The target is a hemerythrin-like domain-containing protein from Leptospira adleri: MKNSSLNFAASRLRKSPERNVGLDSNISLKQGRNKDLDIGFYKNQHAEILNRLSEIENRLDFEISDNIEILSHELAGLSARLILHINMEENLVFPRVRDLIPSRGLSFHDEYVKKATNLKIAFKEYSSRWSLPSAILEREAEFRKETRWLIVSLRKLVKKEETEIYSVLEKGTKPV

The starting design is a 64-residue minibinder: MIEKVFKKELEKYLKQLSPEDAKELKEKFEKLLEKEKKNPSSFKEFEDLMEKAANKAFEKAKKQ

Predicted starting complex, target first:
Amino acid sequence: MKNSSLNFAASRLRKSPERNVGLDSNISLKQGRNKDLDIGFYKNQHAEILNRLSEIENRLDFEISDNIEILSHELAGLSARLILHINMEENLVFPRVRDLIPSRGLSFHDEYVKKATNLKIAFKEYSSRWSLPSAILEREAEFRKETRWLIVSLRKLVKKEETEIYSVLEKGTKPV
Amino acid sequence: MIEKVFKKELEKYLKQLSPEDAKELKEKFEKLLEKEKKNPSSFKEFEDLMEKAANKAFEKAKKQ
């Protein structure tokens, strides 16, 4: 099972290097790890994104034309936060997780990173399609359908990421 | 570093803004960098500034 393999990989990584990490070169690693790899920071980004997804989802139950200005503003804010989050993961999280897992876990990790990148691309296409209020108002049913699909996809990705990717970092991370 | 990622993402929005708005937001970003050097934080103010920049770019594009 993939869950068993990932947990096994994370457990072996954390156990193997523990004794050697506790020595003399603490200064640079400590500061860099606390600042760039604070998993709490990335979980807080997730919480913010999920809250905004729920707010947008709730608006889909009402007349879009009555709420179009607020909805468009919320979509723009979501875009900024989501793209920032994924770009931060690509630059700071995914490479570090890859360095911590054993060879047998690399295929799962790389497949996850590909899924995250594909969702970023799909989200950019979604944002381009619906960036203007007039585009939304002209094709409301299509907009509702695509937005609900996006929300489900993002919730699934966040859940999988926290359970299977962020868990690799939990050992070395402290609240900021 | 996280600050470098924030700067790179902010610059994407600054390119879409008037020189006046871009200058204002860049100055706020530099002030946040100085504040962060003295007292490391949760980076919430950087994220909020990023969203503000994105919203200004959206509002400008909407007027077209």

The site is almost entirely helical. Target Phe41, Leu84, Met88 and Leu92 offer nonpolar surface, Arg52 and Arg81 supply positive charge, and the small Ala76, Gly77 and Ala80 lie near His73. The binder meets this surface mainly with its first and third helices.

Nothing here has been assayed: all structures and effects on binding are a model's predictions. Each candidate adds mutations to the baseline, the best design up to that point, and is compared with it. Mutations always refer to the binder.

## Candidate 1: Glu3Asp and Glu36Leu

Glu3, in the first helix, has no lasting target contact, and Glu36, in the second, only grazes target Lys35. Predicted binding is much weaker with this pair, so the starting design remains the baseline. No reliable complex emerges. The sparse original contacts do not explain so large a loss.

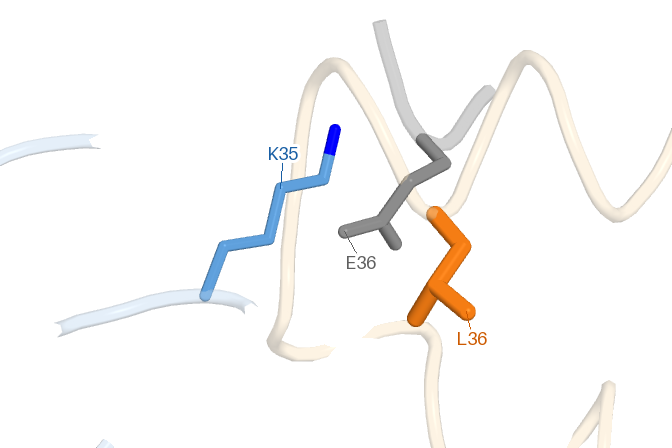
Glu36Leu is overlaid on the baseline pose near target Lys35, with the old side chain gray, the new one orange and the target blue. These views use one predicted model apiece and draw its polar contacts as dashes; the text goes by what most predictions agree on, which may be fewer bonds.

## Candidate 2: Ser41Val

Binder Ser41 sits in a loop, with no steady partner on the target. The calculation disfavors valine here, and it is not kept. Val41 brushes target Leu29, and binder Glu47 gains a salt bridge to target Arg81. Neither accounts for the decline; perhaps a branched side chain suits the loop's shape less well.

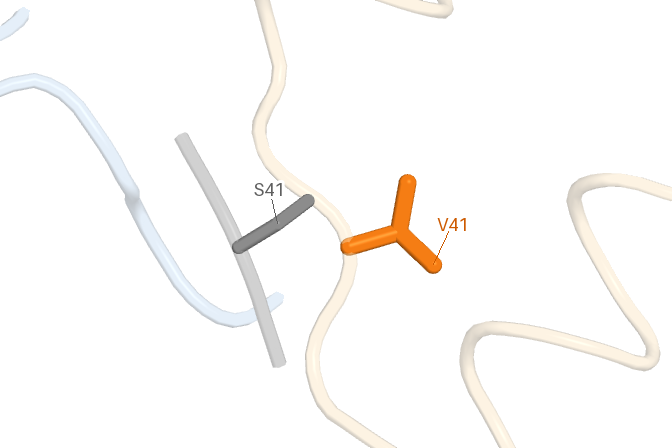
Ser41Val is shown with no target residue close enough to draw.

## Candidate 3: Glu36Asp, Glu47Met and Glu51Phe

Glu36 grazes target Lys35. In the third helix, Glu47 rests against target Phe41 and hydrogen-bonds to Gln45, while Glu51 lies over target Gly77 and forms salt bridges with Arg52 and Arg81. The combination is strongly disfavored by the calculation and is dropped. The binder's placement becomes uncertain. Removing acidic groups beside the arginines may contribute, but no single mutation can be blamed.

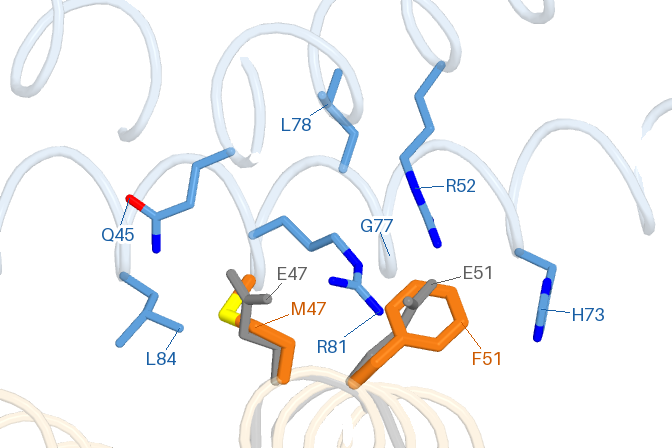
Glu51Phe and Glu47Met are overlaid on the baseline pose, with target residues including Gln45, Arg52 and Arg81.

## Candidate 4: Glu9Asn

Glu9, in the first helix, touches target Leu84 and Asn87 and hydrogen-bonds to the latter. With asparagine, predicted binding is much stronger, and this becomes the baseline. Asn9 keeps the same partners and the hydrogen bond, while binder Phe58 gains contact with target Pro133. A shorter, neutral amide may fit better because it serves Asn87 without holding a charge against a leucine.

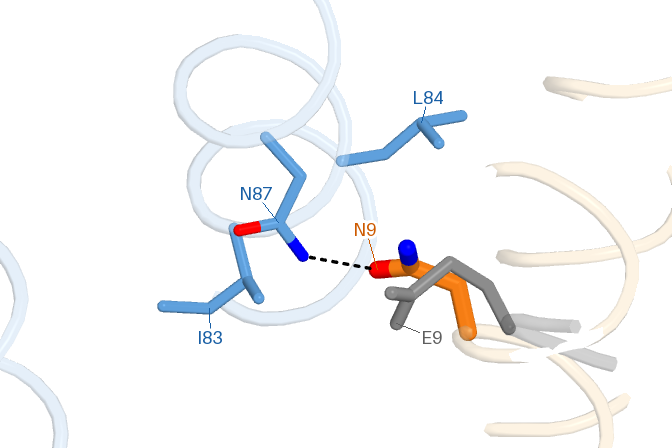
Glu9Asn is shown beside target Ile83, Leu84 and Asn87.

## Candidate 5: Phe6Arg and Asp48Asn

Phe6, in the first helix, nestles against target Leu84 and Met88; Asp48, in the third, pairs with target Arg81. Predicted binding falls sharply, and neither mutation is kept. The model finds no dependable arrangement. Placing a charge on a nonpolar patch and neutralizing a salt-bridge partner are both plausible costs.

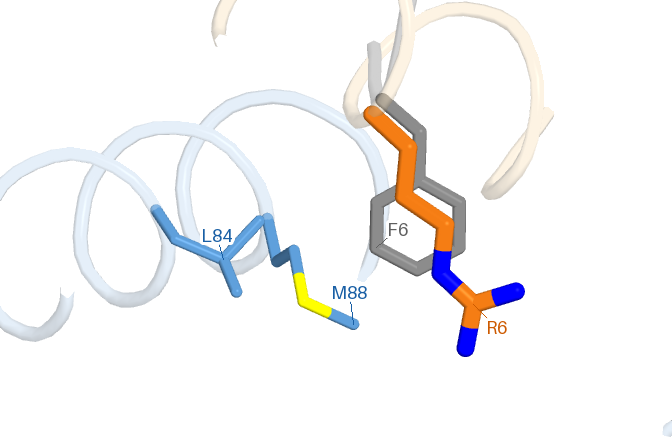
Phe6Arg is shown with target Leu84 and Met88.

## Candidate 6: Tyr13Phe and Asp48Ser

Tyr13, in the first helix, covers target Ala80, and Asp48 forms its salt bridge with target Arg81. This pair also gives much weaker predicted binding, leaving the baseline unchanged. No trustworthy pose results. Candidates 5 and 6 both lose the Asp48 charge, which suggests that it matters, although the missing tyrosine hydroxyl could also contribute here.

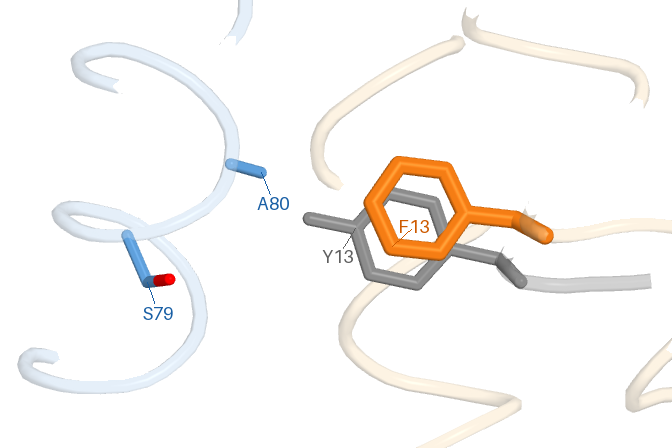
Tyr13Phe is shown near target Ser79 and Ala80.

## Candidate 7: Phe43Tyr, Glu47Asp and Phe58Met

Phe43, in a loop, and Glu47 both touch target Phe41, with Glu47 also hydrogen-bonding to Gln45. Phe58, in the third helix, spans target Ser72, His73, Ala76 and Pro133. The calculation heavily disfavors the trio, which is discarded. The complex is too uncertain to interpret. Each substitution looks conservative, yet an added hydroxyl, a shorter reach or a lost ring could each disturb a close fit.

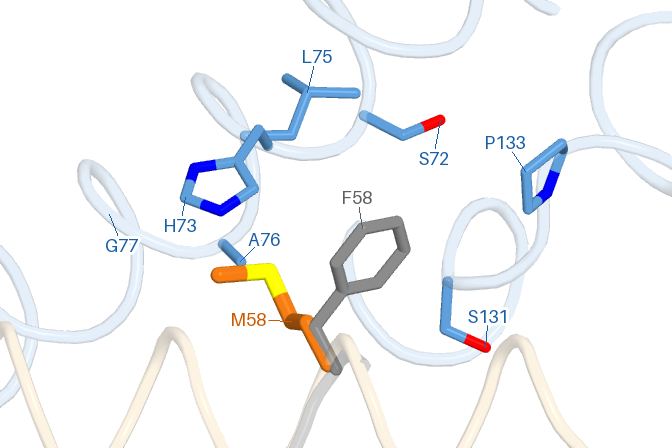
Phe58Met is overlaid on the baseline pose, with target residues including Ser72, His73, Ala76 and Pro133.

## Candidate 8: Glu51Tyr

Glu51 bridges target Arg52 and Arg81 above Gly77. Predicted binding is essentially unchanged, so the baseline keeps glutamate. The binder shifts, and Tyr51 lies against target Ala80, Arg81 and Leu84. Binder Asn9 loses its hydrogen bond and Tyr13 its contact, but binder Lys44 moves away from the like charge of target Arg81. New ring contacts and reduced repulsion may offset the lost interactions.

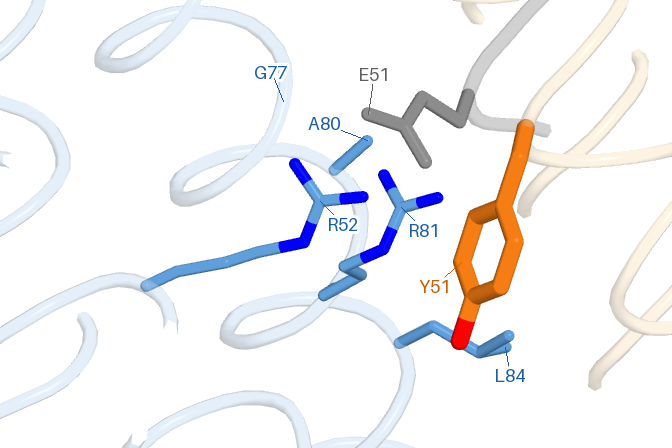
Glu51Tyr is shown with target Arg52, Gly77, Ala80, Arg81 and Leu84.

## Candidate 9: Lys12Tyr, Ala54Val and Glu59Pro

Lys12, in the first helix, sits near the similarly charged target Lys124. In the third helix, Ala54 lightly touches target Ala76 and Ala80, and Glu59 skims target His73. Together these mutations greatly weaken predicted binding and are set aside. The binder has no well-defined placement. Proline may disrupt the helix, and valine may crowd a tight gap, masking any benefit from removing the lysine.

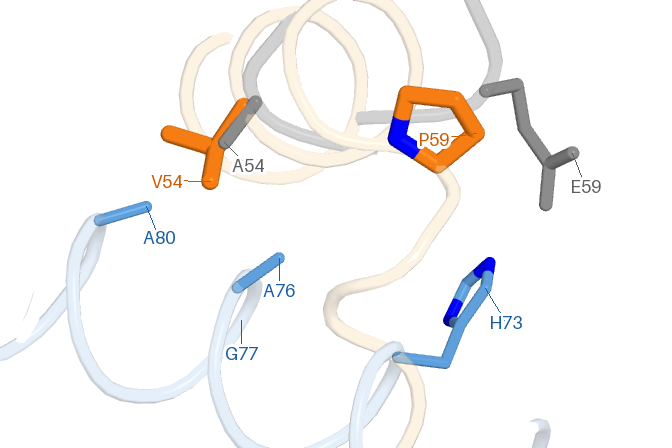
Ala54Val and Glu59Pro are overlaid on the baseline pose beside target His73, Ala76, Gly77 and Ala80.

## Candidate 10: Phe43Leu and Ala54Glu

Phe43 leans on target Phe41, and Ala54 faces target Ala76 and Ala80. The result is strongly disfavored by the calculation, and the baseline stands. Again no reliable complex forms. An aromatic pairing is removed, and a long charged group is introduced opposite small nonpolar residues. Either could be costly.

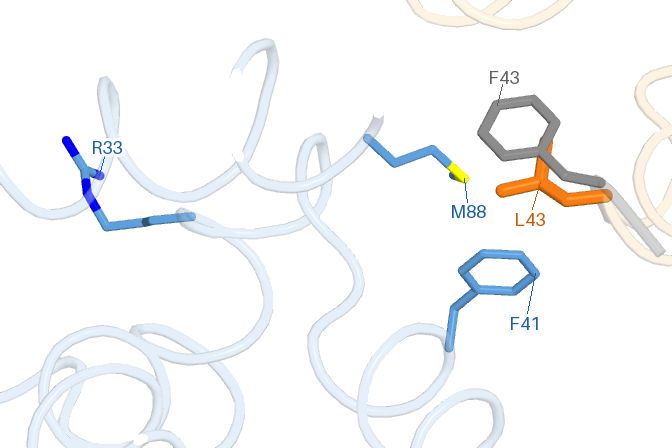
Phe43Leu is shown with target Arg33, Phe41 and Met88.

## Candidate 11: Met1Ile, Glu36Ser and Ser41Gln

In the baseline, neither the binder's terminal Met1 nor its Glu36 or Ser41 holds a steady target contact. Predicted binding is much weaker, so none of the mutations is retained. The pose shifts and Ile1 brushes target Gln31, Asn91 and Leu92, while Ser36 and Gln41 remain without partners. These contacts offer no clear explanation.

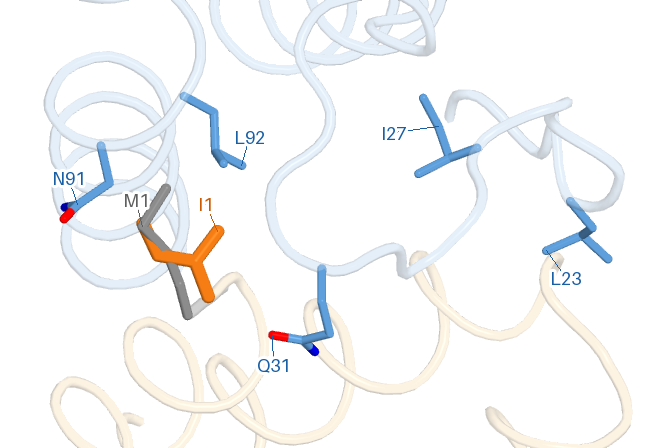
Met1Ile is shown with target Leu23, Ile27, Gln31, Asn91 and Leu92.

## Candidate 12: Glu51Gln

This mutation keeps the shape of Glu51 but removes the charge that pairs with target Arg52 and Arg81. The calculation disfavors it by a wide margin, and glutamate stays. Gln51 still lies over target Gly77 and hydrogen-bonds to both arginines, but binder Phe58 loses target Pro133. Neutral hydrogen bonds appear to be a poor substitute for the salt bridges, and glutamine lacks the broad ring that may have compensated in Glu51Tyr.

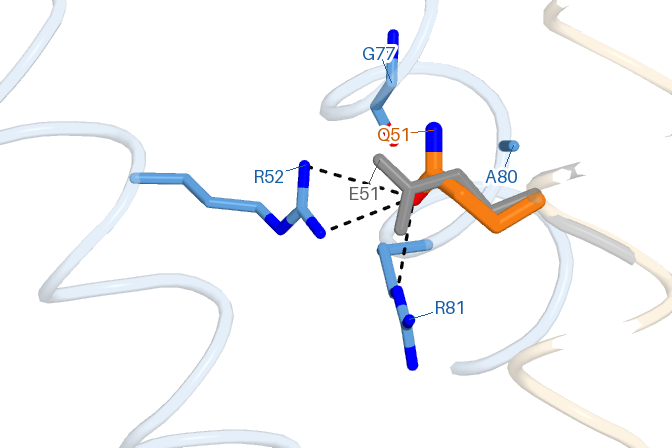
Glu51Gln is shown with target Arg52, Gly77, Ala80 and Arg81, with the old binder overlaid on the new pose.

## Candidate 13: Met50Ala

Met50, in the third helix, rests against target Leu84. Shortening it to alanine makes predicted binding much weaker, so the baseline holds. Ala50 only grazes target Ala80 and Leu84, while binder Tyr13 and Phe58 lose contact with target Ala80 and Pro133, respectively. A methyl group is probably too small to fill this space and support the surrounding interface.

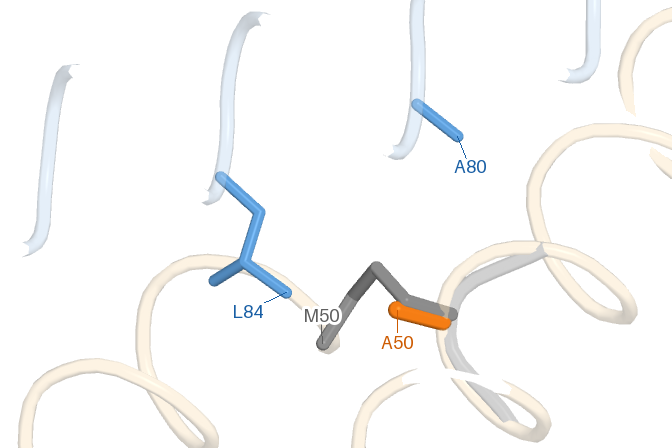
Met50Ala is shown beside target Ala80 and Leu84.

## Candidate 14: Asn9Leu

Asn9 touches target Leu84 and Asn87 and hydrogen-bonds to Asn87. Leucine is strongly disfavored by the calculation and is not adopted. It touches both residues but cannot make the hydrogen bond. The pose shifts, again separating binder Tyr13 from target Ala80 and binder Phe58 from target Pro133. Taken with Glu9Asn, this suggests that the position needs a compact, neutral group that can hydrogen-bond.

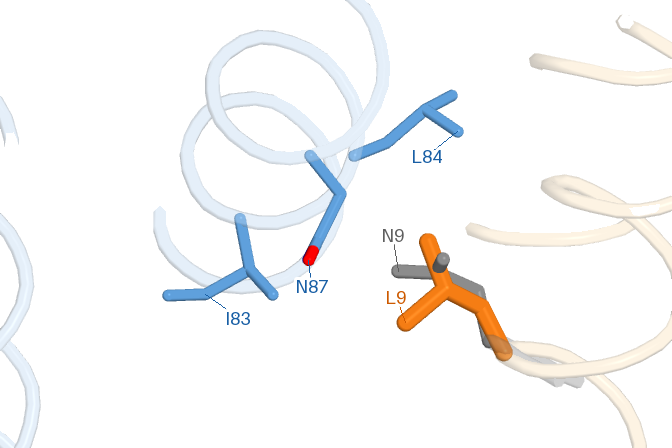
Asn9Leu is shown with target Ile83, Leu84 and Asn87.

## Candidate 15: Ile2Pro and Phe58Tyr

Ile2, at the start of the first helix, contacts target Met88 and Leu92. Phe58 covers target Ser72, His73, Ala76 and Pro133. Predicted binding is stronger, and both mutations enter the baseline. Pro2 touches its neighbors only lightly. Tyr58 keeps the contacts other than Ala76 and adds a hydrogen bond to target Glu69, while binder Met50 loses its hold on target Leu84. The new bond may help, and proline is usually well tolerated at a helix start, but their contributions cannot be separated.

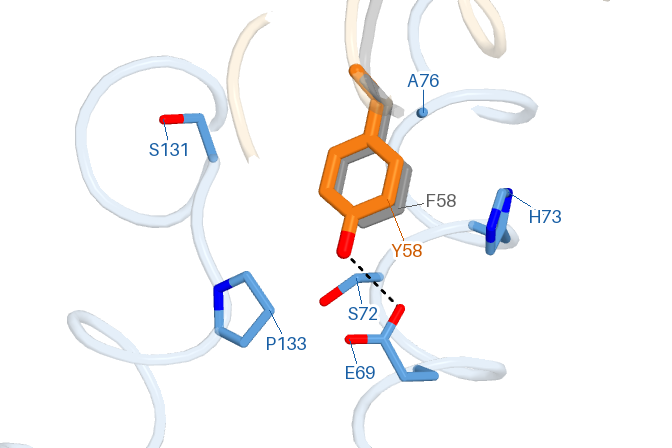
Phe58Tyr is shown with target residues including Glu69, Ser72, His73 and Pro133.

## Candidate 16: Glu59Asp

In the current baseline, Glu59 hydrogen-bonds to target His73 and sits near the like charge of target Glu69. Aspartate leaves predicted binding about the same and is not carried forward. Asp59 preserves both the hydrogen bond and the unfavorable charge pairing, which probably explains why shortening the side chain matters so little.

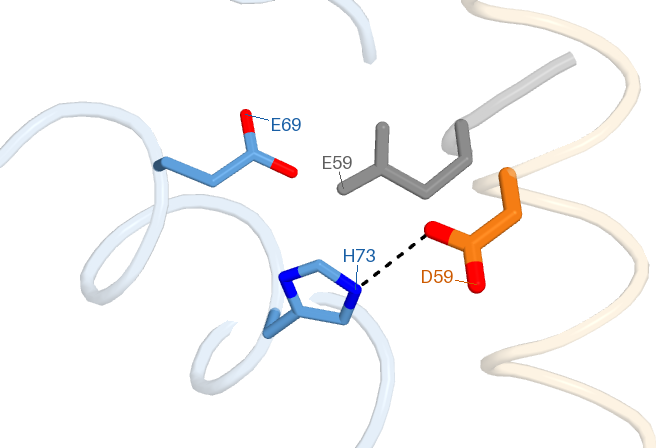
Glu59Asp is shown beside target Glu69 and His73.

## Candidate 17: Lys26Arg, Met50Val and Asn55His

Lys26, in the second helix, has no steady target partner. Met50 now only grazes target Ala80, and Asn55, in the third helix, skims target His73, Ala76 and Gly77. The calculation favors this combination, making it the baseline.

Arg26 remains unengaged, while Val50 restores contact with target Leu84. His55 settles against target His73, Ala76 and Gly77, hydrogen-bonding to His73 and to the backbone of His73 and Gly77. Binder Glu47 gains a salt bridge to target Arg81, Glu51 lies closer against that arginine, and Tyr58 regains target Ala76. The hydrogen bonds from binder Tyr58 to target Glu69 and from binder Glu59 to target His73 disappear. A closer fit along the third helix is the likely benefit, although no mutation is isolated.

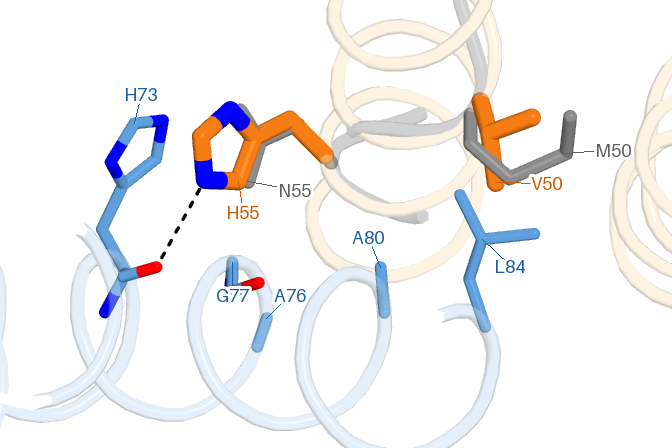
Asn55His and Met50Val are shown with target His73, Ala76, Gly77, Ala80 and Leu84.

## What the predictions favor

Candidate 17 is the best design overall: MPEKVFKKNLEKYLKQLSPEDAKELREKFEKLLEKEKKNPSSFKEFEDLVEKAAHKAYEKAKKQ

It carries Ile2Pro, Glu9Asn, Lys26Arg, Met50Val, Asn55His and Phe58Tyr. Its interface is modelled with confidence, and its predicted binding is much stronger than that of the starting design.

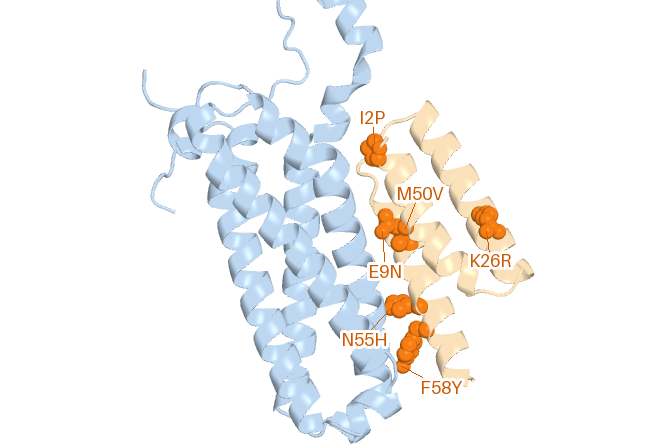
The final complex shows the target in pale blue, the binder in pale orange and the side chains that differ from the start as orange spheres.

Along the first helix, the predictions favor nonpolar cover for target Leu84, Met88 and Leu92, supplied by binder Pro2, Val5 and Phe6, with Tyr13 over target Ala80. Position 9 does best with a short, neutral amide that hydrogen-bonds to target Asn87. In the loop, binder Phe43 maintains an aromatic contact with target Phe41.

Along the third helix, the favored design sets Glu47, Asp48 and Glu51 against target Arg81, with Glu51 also reaching Arg52. Tyrosine is tolerated at position 51, in a shifted pose. Position 50 appears to need more nonpolar bulk than alanine offers. Histidine at 55 and an aromatic ring at 58 suit the surface around target His73, and binder Lys62 pairs with target Glu69.

The clearest changes to avoid, each disfavored on its own, are leucine at binder position 9, valine at 41, alanine at 50 and glutamine at 51. Combined mutations give more tentative warnings against a charge at 6, neutralizing 48, enlarging 54 or placing proline at 59. Even binder positions with little target contact cannot be assumed free to change.